Substitutions in a minibinder against a molybdopterin dinucleotide-binding domain-containing protein

The target is a molybdopterin dinucleotide-binding domain-containing protein, with the sequence: MEMLANTVRMVDHDQAKELAFGDNTSLKENLAIGLMNPTDFKKLNLFQDSNIKLTNNFGMVIIKAKQDDNIPLGIINIPLSIWANQITGIENNELIYKNIRVEVEATKAAVLDFEDLLKSIRD

The starting minibinder has the sequence: PSKEDYEQLAYWILEYLSNPGVDDEQRRKVRKMMKELGLSKDEAAEMVKEAFGIFKHKARVMVYTVLYGD

This is the structural model for those sequences.
């Protein structure tokens, strides 16, 4: 299913404090997520704690899907992070970080933790 | 730039991408260091690539995200 991804700074005082004192597992749980409208969530036949795979011409990432009534249809909001960066790119020397075209599908594959994600892009 | 400058720049970029919403300080430090050292975006991307051993194009996206992302 094609969607438009937006990378956003998701600032929450409690989340920011938790991230400052958390470990790699806490980073993944707070950052490797995608917020989407419940209608789109249902359209993908997702269940609670379902992972999704986002793919485009810039790359691929696996994140956890979460429902949010405030997200417009066809949109997925993703916290700015190394996970979101995998489907972020540069075209004509401009950062492409909003309205990013992505193919989205349900997956049983695990979300990579921070260290494994870095390993996946090592040269 | 010294080896310590390379590592410091790469650490600030990674820290920014790991802690969204707390640390615009890292963004400011990256911009300041690039200005003071006269680093281009490509030179900064090379520093990130060397520090983490990652593909150059991935390092480049990290640099652009710190400079131009929200």
């Amino acid at each position: 299913m094609e969607m438009l991804a937006n990378t956003v700074r998701m600032v929450d005082h409690d989340q920011a404090k938790e991230l400052a004192f958390g470990d790699n597992t806490s980073l993944k749980e707070n950052l490797a997520i995608g917020l989407m409208n419940p209608t789109d969530f249902k359209k993908l036949n997702l269940f609670q704690d379902s992972n999704i795979k986002l793919t485009n011409n810039f790359g691929m990432v696996i994140i956890k899907a979460k429902q949010d009534d405030n997200i417009p249809l066809g949109i997925i909001n993703i916290p700015l992070s190394i996970w979101a960066n995998q489907i972020t790119g540069i075209e004509n020397n401009e950062l492409i970080y909003k309205n990013i075209r992505v193919e989205v599908e349900a997956t049983k594959a695990a979300v990579l933790d921070f260290e494994d994600l870095l390993k996946s892009i090592r040269d | 730039p010294s080896k310590e400058d390379y590592e410091q720049l790469a650490y600030w970029i990674l820290e920014y991408l790991s802690n969204p919403g707390v640390d615009d300080e890292q963004r400011r430090k990256v911009r300041k260091m690039m200005k003071e050292l006269g680093l281009s975006k490509d030179e900064a991307a090379e520093m990130v690539k060397e520090a983490f051993g990652i593909f150059k194009h991935k390092a480049r996206v990290m640099v652009y995200t710190v400079l131009y992302g929200d």

Nothing here was tested experimentally; all structures and effects on binding are computed predictions.

The first variant carries G69A, at a loop glycine near the binder's C-terminus that only grazes target L95 and Y97. With G69A, predicted binding comes out stronger than for the starting design. The alanine packs on target Y97, so its methyl group probably supplies nonpolar contact that glycine cannot. This variant becomes the parent, the design on which further substitutions are made.

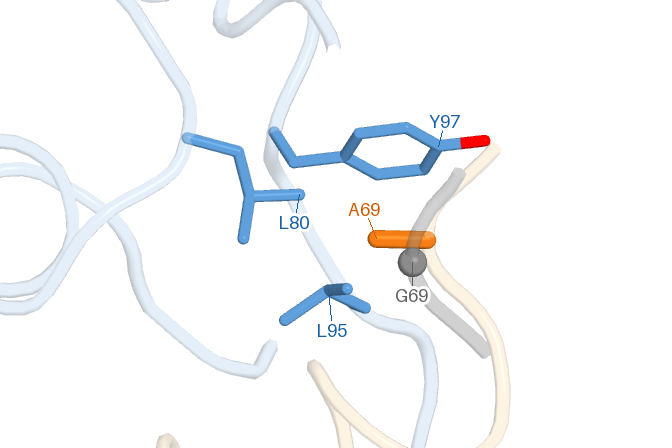
G69A beside target L80, L95 and Y97, with the old residue gray, the new one orange and the target's residues blue. The close-ups each come from a single predicted structure, whose polar contacts are dashed; the text follows the consensus of the predictions, so the two can differ.

In Y16F+S18M+F52L, all three original residues make only marginal contact: Y16 with target R9 and L80, S18 with target L19, L27, L31 and F114, and F52 with target R122. The modelled interface is likely better than the parent's. In helix 1, F16 now packs on target R9 and L80, and M18 on target L27 and F114, while L52 stays peripheral. Closer hydrophobic packing may explain the gain, though no substitution is isolated. All three pass into the new parent.

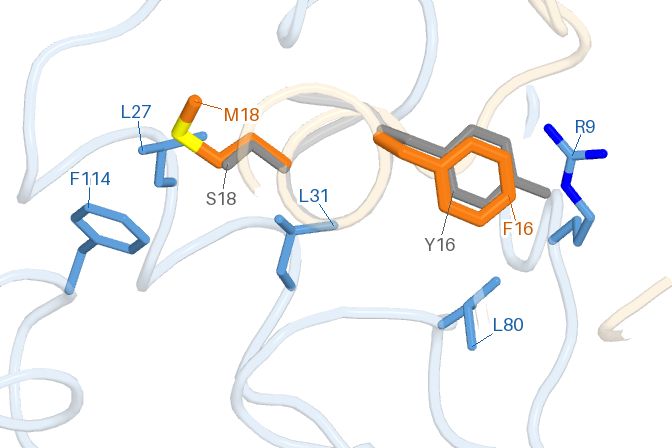
S18M and Y16F with target R9, L27, L31, L80 and F114.

D23Y replaces a helix 2 aspartate that brushes target R9. Carrying it, the binder forms a predicted interaction far weaker than the parent's. The variant cannot be placed reliably on the target, so no contacts explain the loss, and it is set aside.

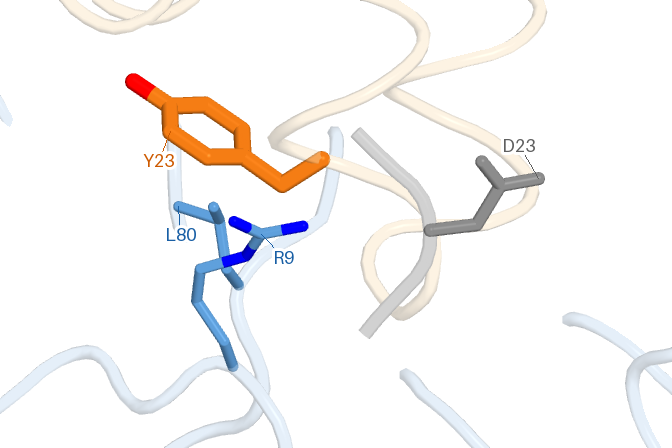
D23Y overlaid on the parent's pose, near target R9 and L80.

D24G removes the neighbouring aspartate, which forms a salt bridge with target R9. Incorporating it is expected to leave affinity about the same. Glycine hardly reaches the arginine, suggesting that the bridge adds little, as is common for ion pairs exposed to water. The parent keeps D24.

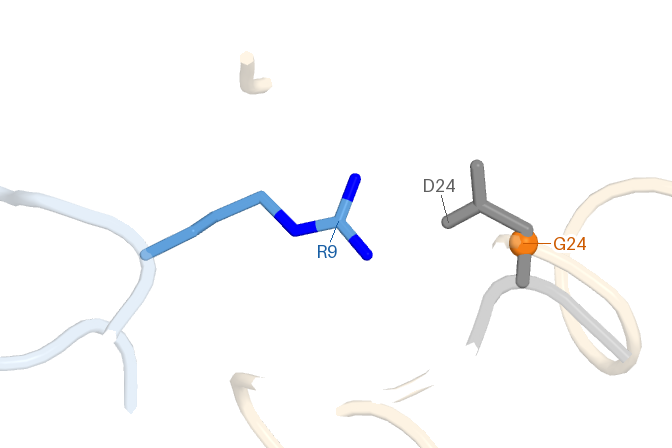
D24G next to target R9.

L17V+M18W+R60I alters L17, which lies against target S81, M18, against target L27 and F114, and R60, which packs on target I90 and hydrogen bonds to N93. After these substitutions, the binder is predicted to bind far more loosely, and the parent stands. V17 gains packing and a backbone hydrogen bond with target I82, W18 keeps the methionine's partners, and I60 retains only target I90. The bulky tryptophan or the β-branched residues may fit these helices poorly, but the contacts do not settle the cause.

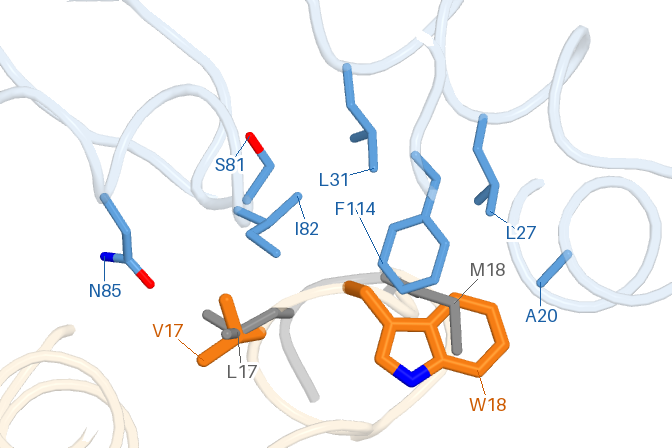
M18W and L17V among target L27, S81, I82 and F114.

K58Q changes a helix 4 lysine that hydrogen bonds to target Q86 and rests on I121. With it, the modelled complex seems about as tightly bound. Glutamine preserves both contacts, and binder V61 gains one with target N85, so the positive charge appears dispensable. The parent retains K58.

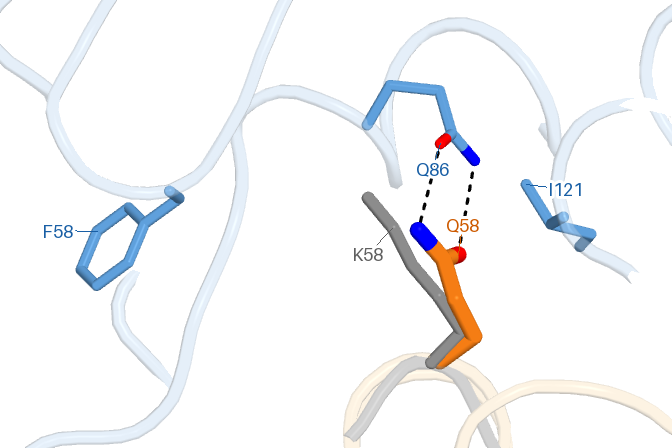
K58Q with target F58, Q86 and I121.

P20Q+G53Y+A69L affects three loop residues: P20 packs on target L19 and L31, G53 shares a backbone hydrogen bond with target D123, and A69 sits on target Y97. Computed binding comes out far weaker than for the parent. No dependable pose emerges, and the set is dropped. Proline and glycine may support loop shapes that their replacements cannot, or leucine may be too large.

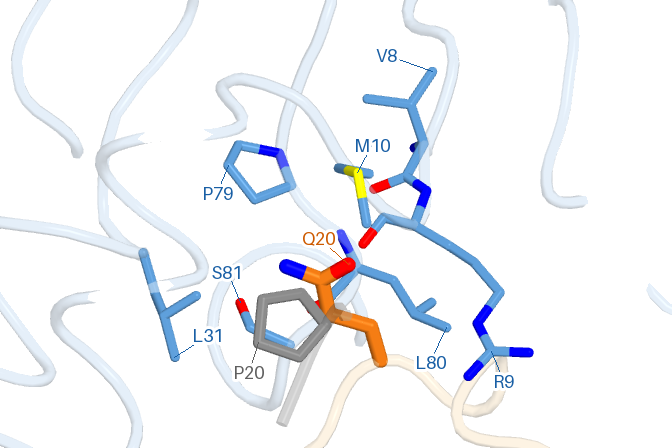
P20Q overlaid on the parent's pose, near target R9, M10, L31 and L80.

L17F+G21W+L52D replaces L17, packed on target S81, G21, just within reach of target R9 and M10, and L52, which skims target R122. The predicted interface is likely far worse than that of the parent, which is retained. The binder's placement is uncertain; crowding by two added aromatic side chains is plausible, as is a cost from making a hydrophobic position charged.

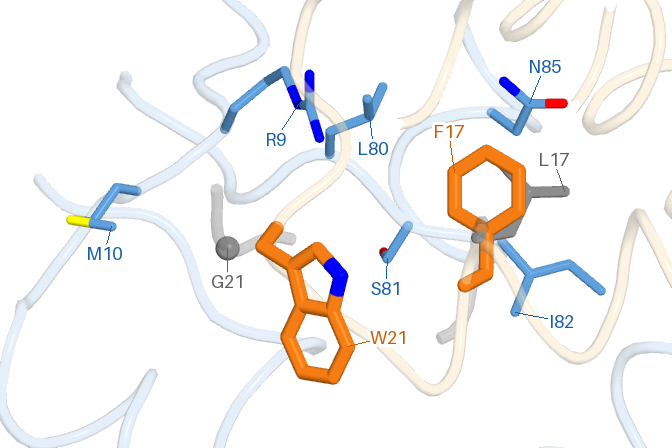
G21W and L17F overlaid on the parent's pose, near target R9, M10, S81 and I82.

M18S+D23Y+R60Q changes M18, packed on target L27 and F114, D23, at the edge of target R9, and R60, which engages target I90 and N93. Carrying these, the binder forms a predicted interaction stronger than the parent's, and this variant becomes the parent. Y23 packs on target R9 and L80 and hydrogen bonds to the L80 backbone. Binder L14 gains target L118, and binder L17 gains packing and a backbone hydrogen bond with target I82. Against that, S18 packs only on target F114, Q60 loses target N93 and scarcely meets I90, and binder F16 leaves target R9. Since D23Y alone fares so poorly, the smaller residues at 18 or 60 may let the binder settle in a way that accommodates the tyrosine.

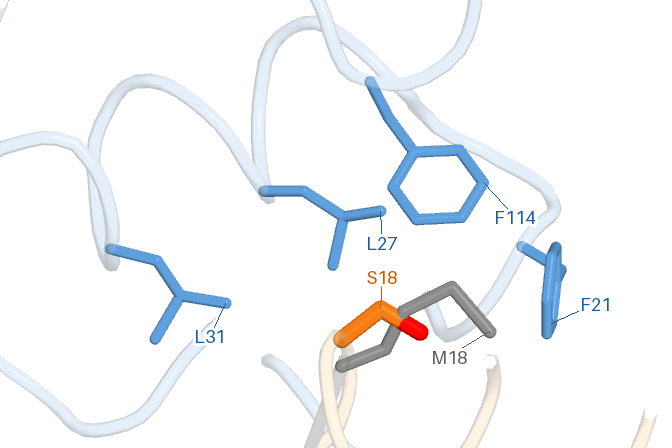
M18S with target F21, L27, L31 and F114.

Y64H exchanges a helix 4 tyrosine lying across target I90, N93 and L95. Incorporating it is not predicted to alter affinity appreciably. Histidine loses target N93 but still covers I90 and L95, so a smaller ring seems sufficient for this hydrophobic patch. Y64 stays in the parent.

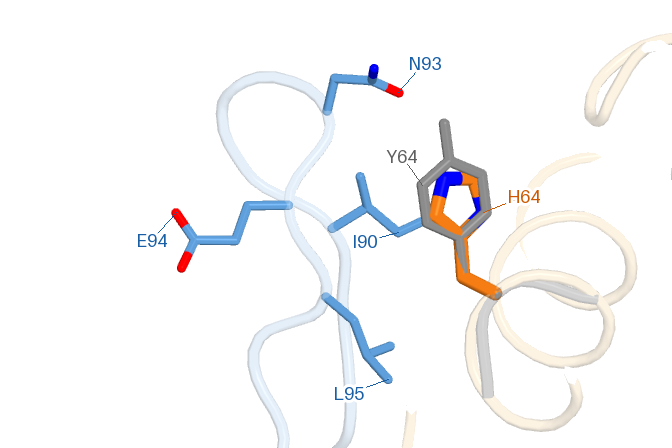
Y64H with target I90, N93, E94 and L95.

I54Y replaces a loop isoleucine packed against target I121 and R122. After I54Y, the binder is expected to bind much more loosely, and the substitution is not kept. Without a trustworthy pose the reason is tentative, but the larger ring may disturb the backbone hydrogen bonds that binder G53 and F55 make on either side.

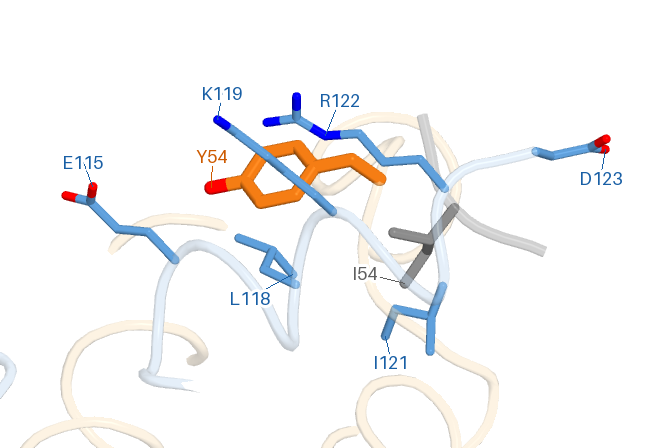
I54Y overlaid on the parent's pose, near target L118, I121, R122 and D123.

M62L+T65A+D70M involves M62, which contacts target I82, T65, which packs on target L80 and hydrogen bonds to N85, and D70, loosely near target T7, R9, Y97 and K98. The modelled complex seems far more loosely bound, so the parent is unchanged. The bound arrangement is unresolved. Alanine cannot make the threonine's side-chain hydrogen bond, which may contribute, although its effect is not isolated.

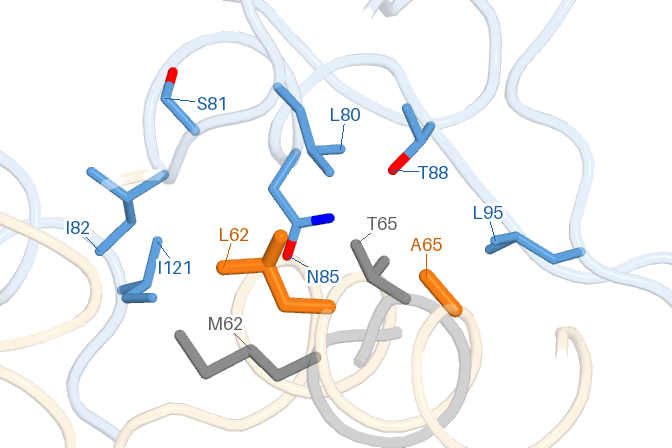
T65A and M62L overlaid on the parent's pose, near target L80, I82 and N85.

In E15R+L17E+K58G, the original E15 has no steady target contact, L17 meets target S81 and I82, and K58 meets target Q86 and I121. Predicted binding comes out far weaker, with no reliable pose, and the variant is discarded. A charge at a packed leucine position and a glycine within a helix could each be costly.

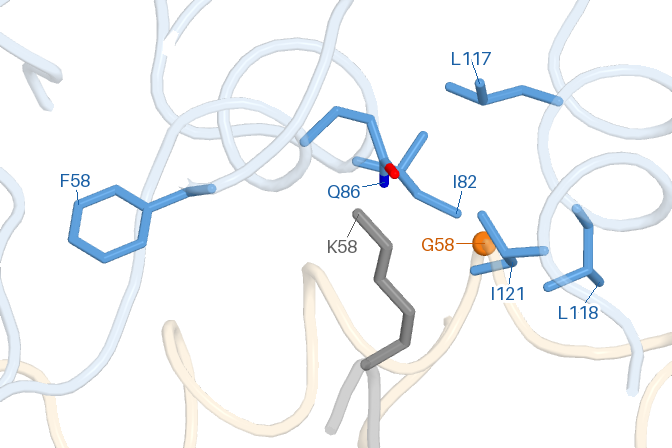
K58G overlaid on the parent's pose, near target I82, Q86 and I121.

R27I+Y64R+A69S replaces R27, close to the like charge of target R9, Y64, on target I90, N93 and L95, and A69, now on target L80 and Y97. The computed interface is likely far worse, and the parent remains. Its geometry is uncertain, but polar residues facing hydrophobic patches may outweigh any relief of charge repulsion.

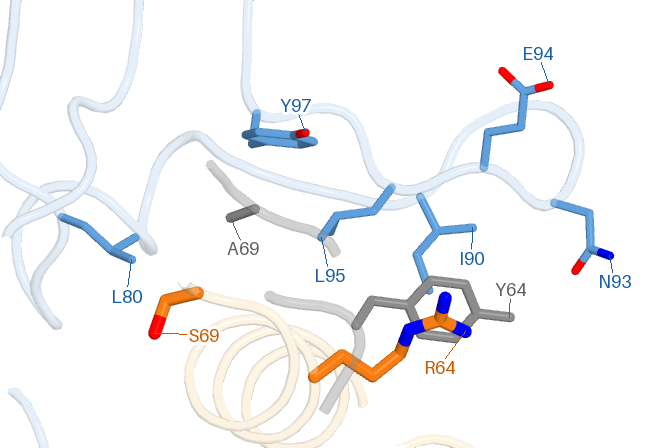
Y64R and A69S with target L80, I90, L95 and Y97.

N19Y+Y23D+V61M changes N19, against target A20, Y23, against target R9 and L80, and V61, against target T88, G89 and I90. Carrying these, the binder forms a far weaker predicted interaction, and none is adopted. No convincing pose results. Loss of the tyrosine's contacts is a possible cause, as is added bulk at 19 or 61.

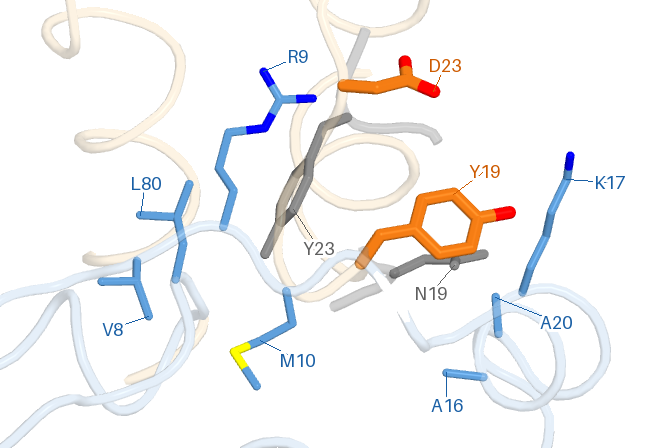
N19Y and Y23D overlaid on the parent's pose, near target R9, A20 and L80.

V61N alters only the valine that rests on target T88, G89 and I90. Incorporating it is predicted to reduce affinity greatly, so V61 stays. Asparagine hydrogen bonds to the backbone of target T88 but packs only on G89, while binder P20 loses target M10 and binder Y64 loses target N93. The new bond apparently cannot repay the lost nonpolar packing.

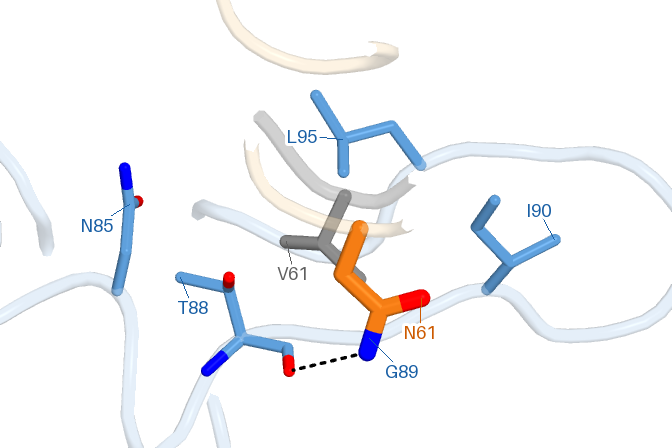
V61N with target N85, T88, G89, I90 and L95.

G21W+D24T+I54Y replaces G21, which has no steady target contact, D24, bridged to target R9, and I54, on target I121 and R122. After these substitutions, the binder is predicted to bind far more loosely, and the parent is kept. Its position on the target is undefined. I54Y alone causes a large loss and could suffice to explain this one.

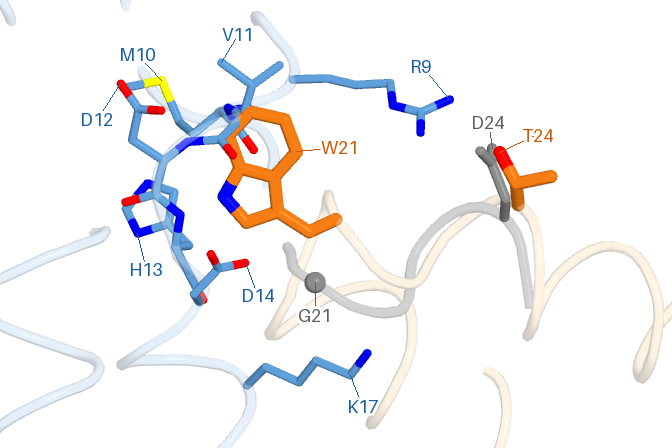
G21W and D24T overlaid on the parent's pose, near target R9, M10 and D12.

The best design overall carries Y16F+D23Y+F52L+R60Q+G69A, with serine restored at 18. Its interface is confidently modelled, and its predicted binding is far better than that of the start. Its sequence is: PSKEDYEQLAYWILEFLSNPGVYDEQRRKVRKMMKELGLSKDEAAEMVKEALGIFKHKAQVMVYTVLYAD

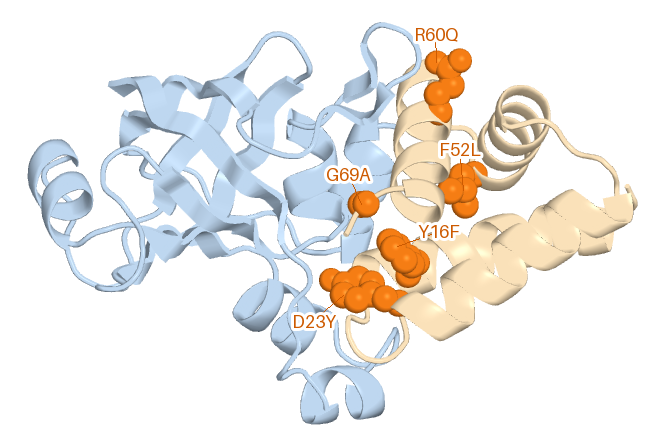
The final complex, with the target pale blue, the binder pale orange and side chains that differ from the start as orange spheres.

The predictions favor closely fitted, largely nonpolar contacts with this target. In helix 1, binder L14 covers target F114 and L118, binder F16 covers target L80, and binder L17 covers target S81 and I82. Binder Y23 adds packing and a hydrogen bond at target L80, but is favored only in the variant that also brings S18 and Q60. The binder loop from G53 to F55 makes backbone hydrogen bonds to target I121 and D123, with isoleucine preferred to tyrosine at 54.

Further along the binder, the predictions favor a compact hydrophobic residue at 61, a ring at 64 over target I90 and L95, and alanine over glycine at 69. Lysine or glutamine at 58 serves target Q86, while binder M62 and T65 engage target I82 and N85, respectively. The salt bridge from binder D24 appears optional. Asparagine at 61 and tyrosine at 54 are the clearest things to avoid; added loop bulk and new charges at packed positions also look unfavorable, though that evidence comes mostly from combined substitutions.